Client: The target is a bacterial helix-turn-helix domain-containing protein.

Target sequence: MRADLMIALEKQMKAQGLTQTAAAKVLGVSQSRVSDIVRGKAENFSLDMLVTFAARMGKPARIVLSP

Starting nanobody: QVQLQESGGGLVAAGGSLRLSCAASGNISGIRITGWYRQAPGKERELVASILSSGSIKYADSVKGRFTISRDNAKNTVYLAMASLKPEDTAVYYCAALRITYSSGGRPPLTLDQYWGQGTQVTVSS

In silico complex, binder last:
Amino acid sequence: MRADLMIALEKQMKAQGLTQTAAAKVLGVSQSRVSDIVRGKAENFSLDMLVTFAARMGKPARIVLSP
Amino acid sequence: QVQLQESGGGLVAAGGSLRLSCAASGNISGIRITGWYRQAPGKERELVASILSSGSIKYADSVKGRFTISRDNAKNTVYLAMASLKPEDTAVYYCAALRITYSSGGRPPLTLDQYWGQGTQVTVSS
């Protein structure tokens, strides 16, 4: 699951048009951490970290009040 | 396919306490993280606290020591206990959950769905 989440995070960064610097701000991490995600350095991340990052990248596409 | 319902908001004097509840229903299998967010007028939404299915907890620096997130798995409910409330805590508080499931298509074969509640107003008077 970790490697798959890292791929999904990179896809979301691209879909949102984020540079690695902008993505670092969204995730609350250093740019080197974002580079590790993009390069697939799964050993540097726990599953809990990656789930947290996915939540921070999440779009409000499923807001019940505003479909 | 997940419904989130917040409750427990209201008007409270500075220094007071409230407890918010977020009840989840529907297809809740695969929820990996549930969080509380808040949005004050004219400001961006910010994370307040989150709890992962593993039990791991994170707080925003502005609420550490004052707010406590917890989960009751039997009721599928996540709570935010707010103490020592300040006027700057005034906001609409939203519950959000991220569901992660494997799908048969795509690269990666994951589906990530984020669900939001309707929000509950918290107003702290000075």

Consultant: All structures and outcomes here are computed predictions, untested by experiment.

Client: Numbering each chain sequentially, what do L52F and P108I do to the binder?

Consultant: It is predicted to bind far worse. Originally, L52 rests against target D48 and V51, and P108 against target D4, I7 and A8. The mutant has no reliable placement, so neither substitution can be singled out.

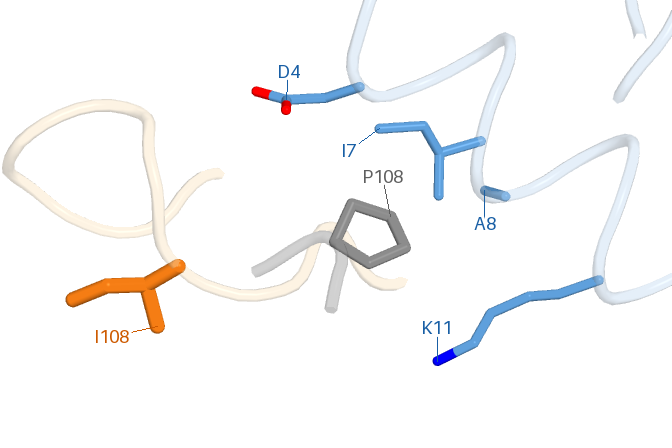
P108I overlaid on the starting pose near target D4, I7, A8 and K11, with the old side chain gray, the new orange and target residues blue. Throughout, dashed lines are the polar contacts of just the one model drawn; some don't hold up in repeat predictions, and the text doesn't count them.

Client: What about Y102R with L110V?

Consultant: The modelled interaction gets weaker. Y102 touches target M1 and hydrogen-bonds to target D4, whereas arginine forms a salt bridge with D4. The shorter V110 keeps target D4 but loses L5. Lost packing may outweigh the charge pairing, though contacts also change elsewhere.

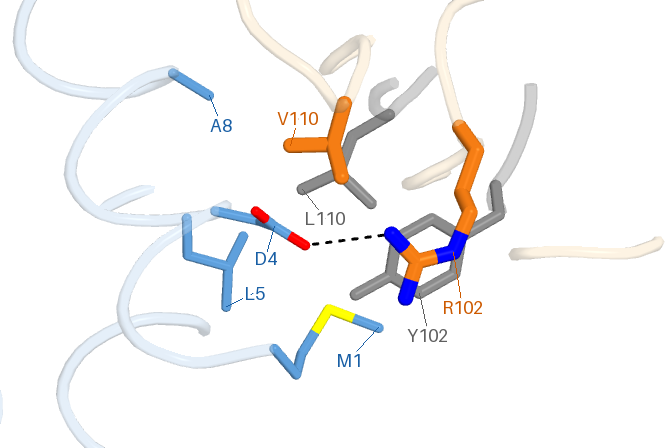
L110V and Y102R beside target M1, D4, L5 and A8.

Client: And L98K with Q114N?

Consultant: They are expected to hurt badly, leaving no dependable pose. L98 covers target A54 and A55, while Q114 meets target G58. A charge against those nonpolar alanines is a plausible cause.

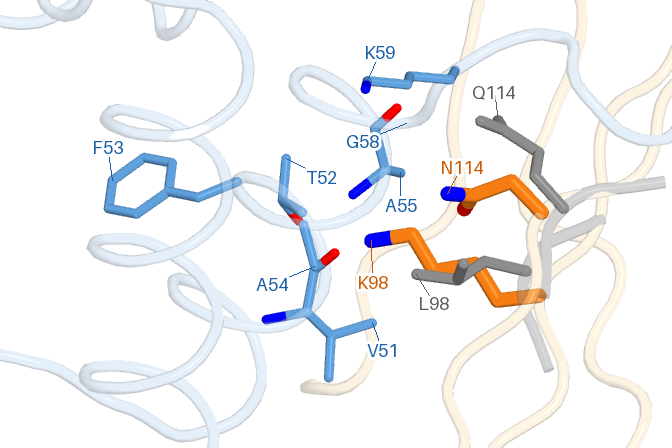
L98K and Q114N overlaid on the starting pose near target A54, A55 and G58.

Client: How do L110R and Q114F fare?

Consultant: They are predicted to weaken binding greatly. The original residues contact target D4, L5 and G58, but the mutant's placement is uncertain. Arginine might suit the aspartate, yet probably replaces leucine's nonpolar packing poorly.

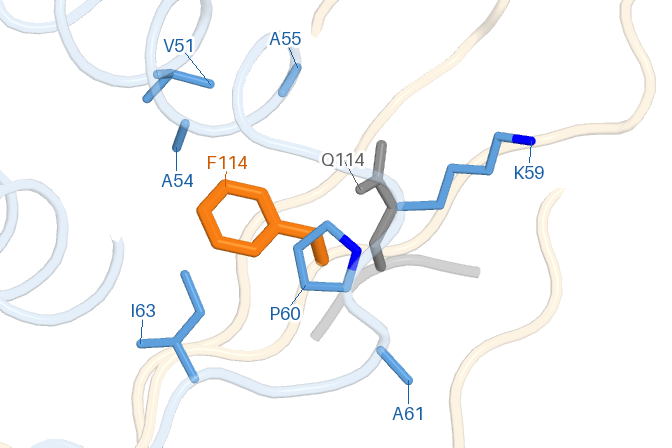
Q114F near target A54, A55, K59 and P60.

Client: What happens with S54D and R107N?

Consultant: Predicted binding is far worse, with no clear pose. S54 hydrogen-bonds to target D48, and R107 has a backbone hydrogen bond to target K11. An aspartate facing D48 would probably be repelled.

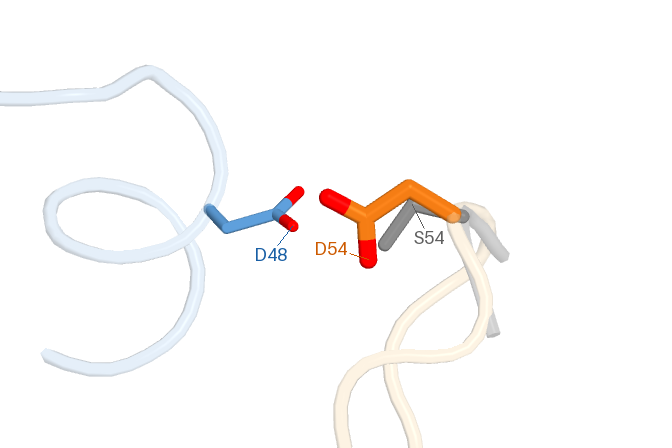
S54D overlaid on the starting pose beside target D48.

Client: And K58Q with P109I?

Consultant: This mutant is predicted to bind better and becomes the current lead. Q58 hydrogen-bonds to target T52, where lysine only packed. Proline grazed target D4, whereas I109 lies against target strand residues R62 and V64. The pose shifts, giving up the bond to target K11, and CDR3, the binder's third loop, now pairs with that strand. This may explain the gain, though neither substitution is isolated.

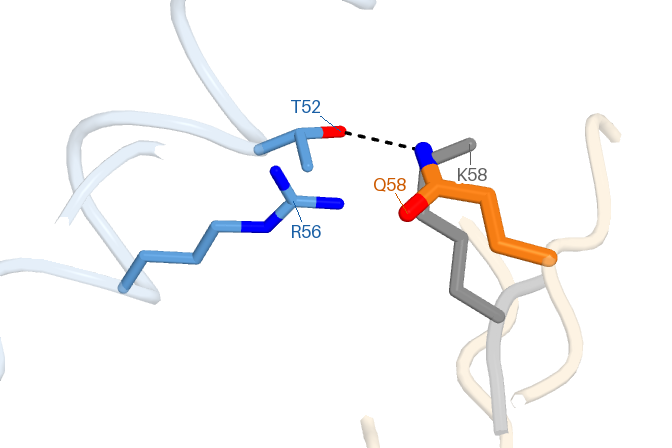
K58Q beside target T52 and R56.

Client: What do P108R and L112I do?

Consultant: The modelled interaction gets stronger, so both are kept. Position 108 retains its backbone hydrogen bond with target L65, as does 112 with target A61. Some packing disappears, along with the bond from Q58 to target T52, so the contacts don't explain the gain.

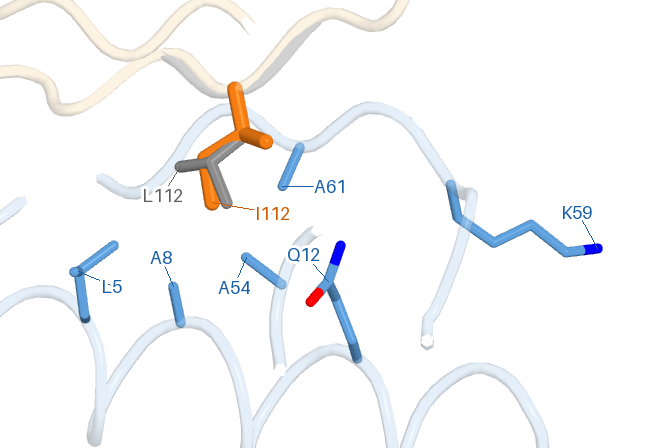
L112I among target L5, A8, A54 and A61.

Client: How about I33V with L110G?

Consultant: They are predicted to destabilize the complex severely, and no pose is convincing. I33 touches target V51. L110 sits against target D4, L5 and L65 and pairs backbones with target I63. Glycine removes that side chain and may loosen the pairing.

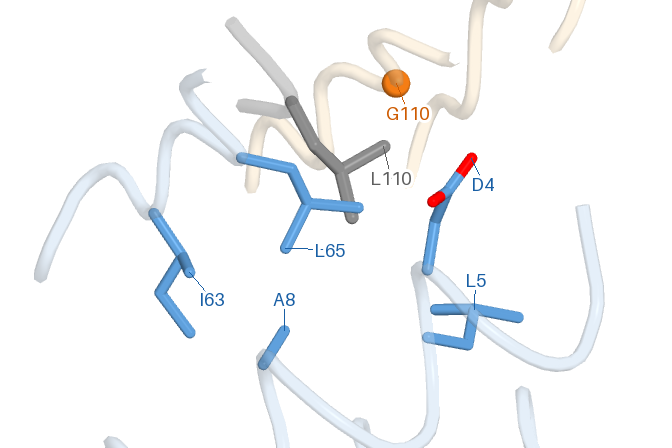
L110G near target D4, L5, I63 and L65.

Client: And R108V with L110F?

Consultant: The mutant is predicted to bind far worse and cannot be placed reliably. In the current lead, these positions make backbone bonds with target L65 and I63. Phenylalanine may be too bulky for the leucine's site.

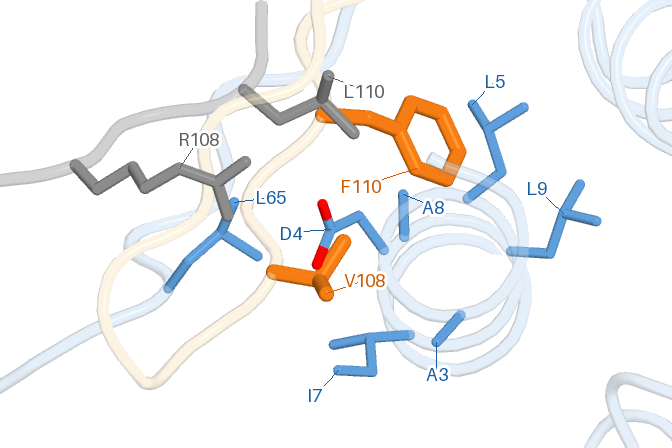
L110F and R108V overlaid on the earlier pose near target D4, L5 and L65.

Client: What comes of I109T and Q114N?

Consultant: Predicted binding is essentially unchanged, so the current lead stays. Threonine gives up packing against target R62 and V64, only brushing the strand. Where Q114 made glancing contact, N114 meets target G58 and hydrogen-bonds to the target's K59 backbone. The effects may cancel.

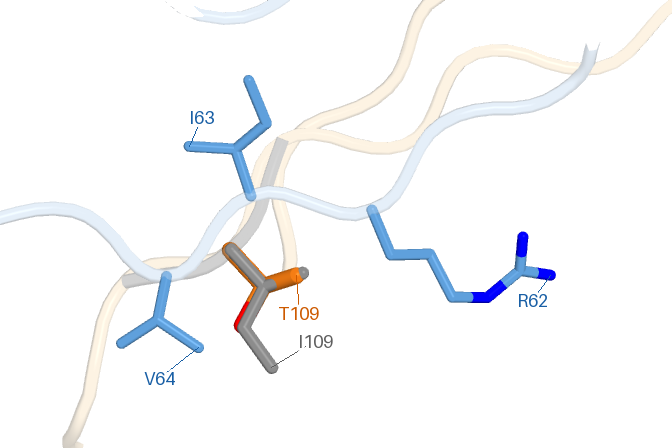
I109T beside target R62, I63 and V64.

Client: And R108Y with L110W?

Consultant: These are expected to hurt greatly. The original residues pair with target L65 and I63, while the mutant has no trustworthy pose. Tryptophan may crowd the space beside target D4 and L5.

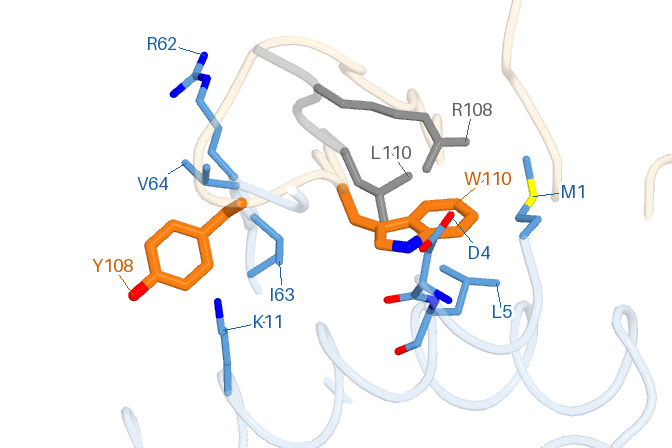
L110W and R108Y overlaid on the earlier pose near target D4, L5 and I63.

Client: What about I33V with L52Y?

Consultant: The modelled interaction gets much weaker, in a different pose. Binder position 33 moves from target V51 to T52, and Y52 adds target M49 and T52 to leucine's contact with D48. The larger ring may force a poorer overall fit.

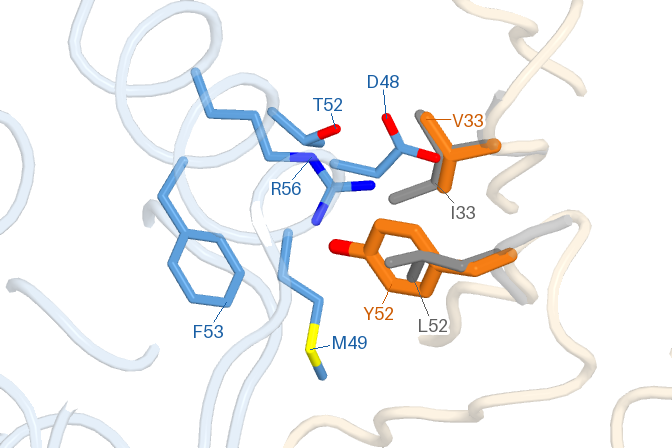
L52Y and I33V near target D48, M49 and T52, with the old binder overlaid on the new pose.

Client: How do I100V, I109V, L110M and I112L behave together?

Consultant: They are predicted to weaken binding sharply, leaving the pose unresolved. The original residues fit against target L5 and the A61 to L65 strand. All replacements are hydrophobic too, suggesting that shape matters here.

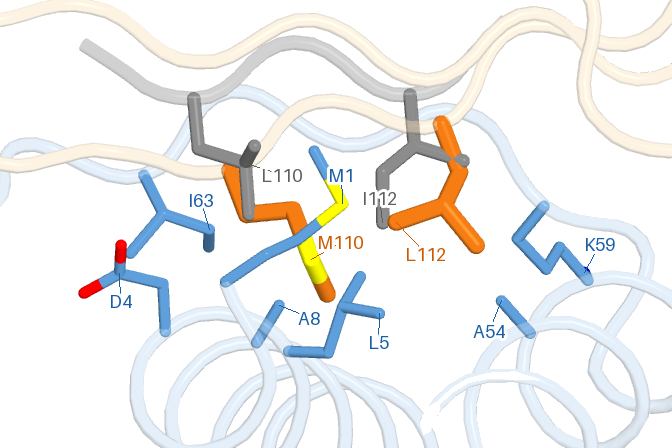
L110M and I112L overlaid on the earlier pose near target L5, A8 and I63.

Client: And S54N, I109Y, L110Q and D113Y?

Consultant: Binding is predicted to be far worse, without a credible pose. In the current lead, these positions respectively meet target D48, V64, L5 and, faintly, P60. Polar glutamine at 110 is one suspect among several.

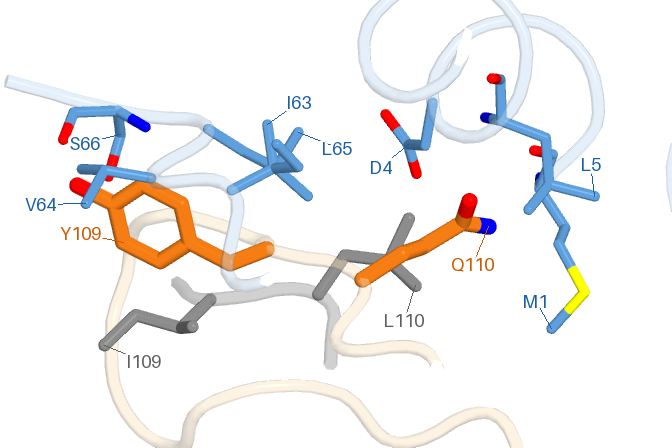
L110Q and I109Y overlaid on the earlier pose near target L5, I63 and V64.

Client: What about R32W and Y102E?

Consultant: They are predicted to destabilize the complex greatly, and its arrangement is uncertain. R32 lies against target M1 and V51, and Y102 against target M1, D4 and L65. Glutamate removes the ring and may repel D4, tyrosine's hydrogen-bond partner.

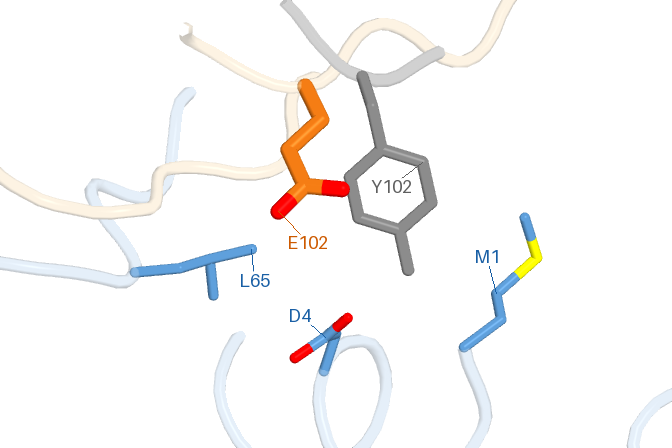
Y102E overlaid on the earlier pose near target M1, D4 and L65.

Client: And R32V, L52H, R107G and R108S?

Consultant: The modelled interaction gets far weaker, with no settled pose. The original residues contact target M1, V51, D48, V64 and L65. Shrinking three arginines may remove packing, and glycine may slacken the loop.

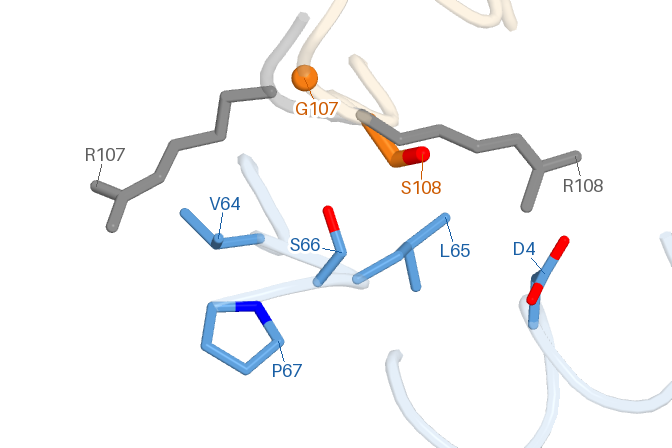
R108S and R107G overlaid on the earlier pose near target V64, L65 and S66.

Client: What do I33Y and L98V do?

Consultant: They are predicted to strengthen binding and join the current lead. Binder position 33 switches from target V51 to A55, while V98 keeps target A55 but loses A54. Binder L52 and I100 gain contact with target V51. The larger and smaller side chains may complement each other against this nonpolar helix face.

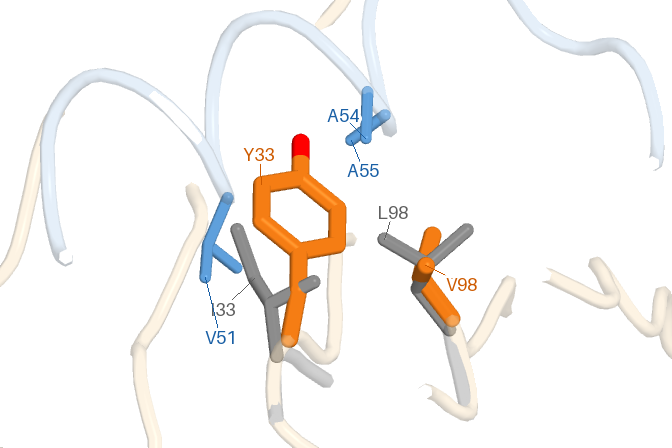
I33Y and L98V beside target V51, A54 and A55.

Client: How about Y33H, L52E, S56I and L110R?

Consultant: This set is expected to hurt severely, and no reliable pose emerges. Y33 touches target A55, L52 covers target D48 and V51, and S56 skims D48. Glutamate may repel that aspartate, while arginine may spoil leucine's fit against target L5.

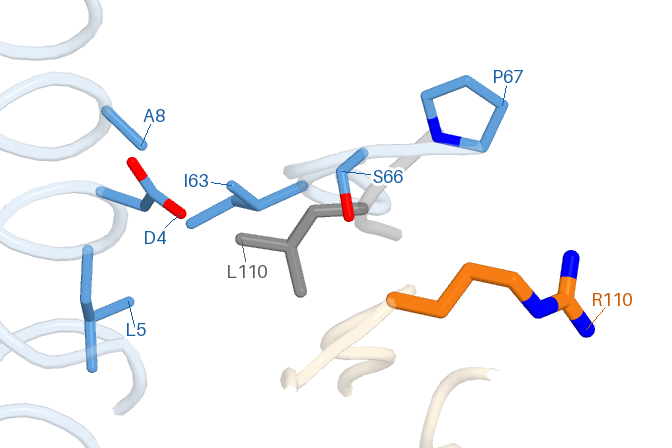
L110R near target D4, L5, A8 and I63.

Client: And S29F, G106S, R108V and Q114N?

Consultant: They are predicted to stabilize the complex, and all are kept. V108 preserves the backbone pairing with target L65, adding packing and a backbone hydrogen bond to target S66. N114 replaces glancing contacts with packing on target G58 and a bond to the K59 backbone. S106 newly brushes the target's end, and binder position 29 still has no steady contact. No substitution earns sole credit, but valine's tolerance here suggests L110F was the problem in their earlier pairing.

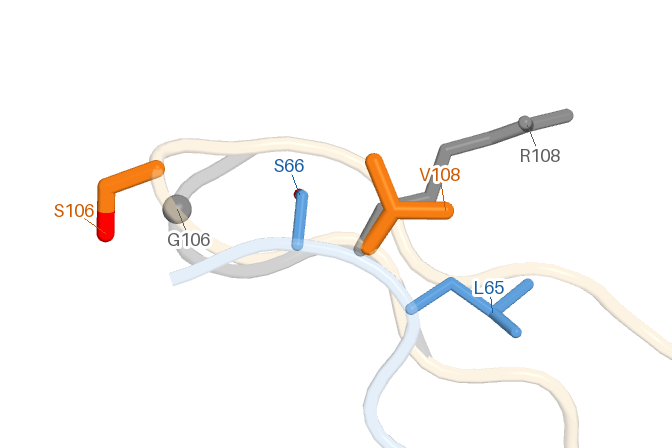
R108V and G106S beside target L65 and S66.

Client: Which design is best overall?

Consultant: That last mutant, predicted to bind far better than the start, with a confidently modelled interface. It carries S29F, I33Y, K58Q, L98V, G106S, P108V, P109I, L112I and Q114N.

Final sequence: QVQLQESGGGLVAAGGSLRLSCAASGNIFGIRYTGWYRQAPGKERELVASILSSGSIQYADSVKGRFTISRDNAKNTVYLAMASLKPEDTAVYYCAAVRITYSSGSRVILTIDNYWGQGTQVTVSS

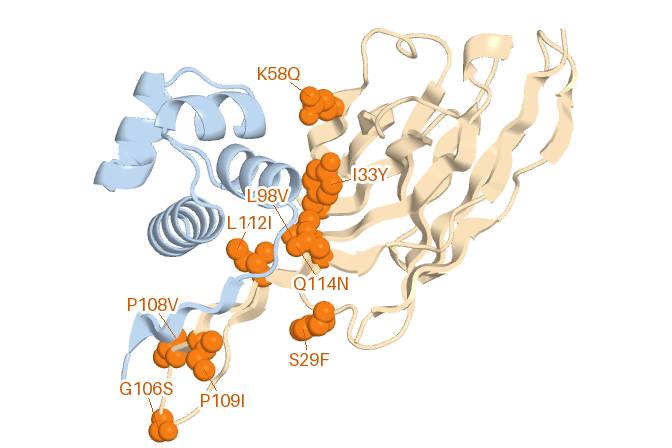
The final complex, with the target pale blue, the binder pale orange and side chains that differ from the start as orange spheres.

Client: So what does this target want from a binder?

Consultant: The predictions favor a CDR3 running along the target's strand, with binder V108, L110 and I112 pairing backbones with target L65, I63 and A61. Branched nonpolar side chains suit this stretch, especially leucine at 110: every mutant replacing it fares worse, although each has other substitutions too.

They also favor covering target V51 and A55 with binder Y33, L52, V98 and I100, and target M1 with binder R32. Neutral hydrogen-bond donors suit the polar sites: binder S54 for target D48, Y102 for target D4, and N114 for the target's K59 backbone.

They argue against acidic residues facing target D4 or D48, a charge at binder 98, rings at binder 52, and shrinking, enlarging or adding polarity to binder L110, all inferred from combined substitutions.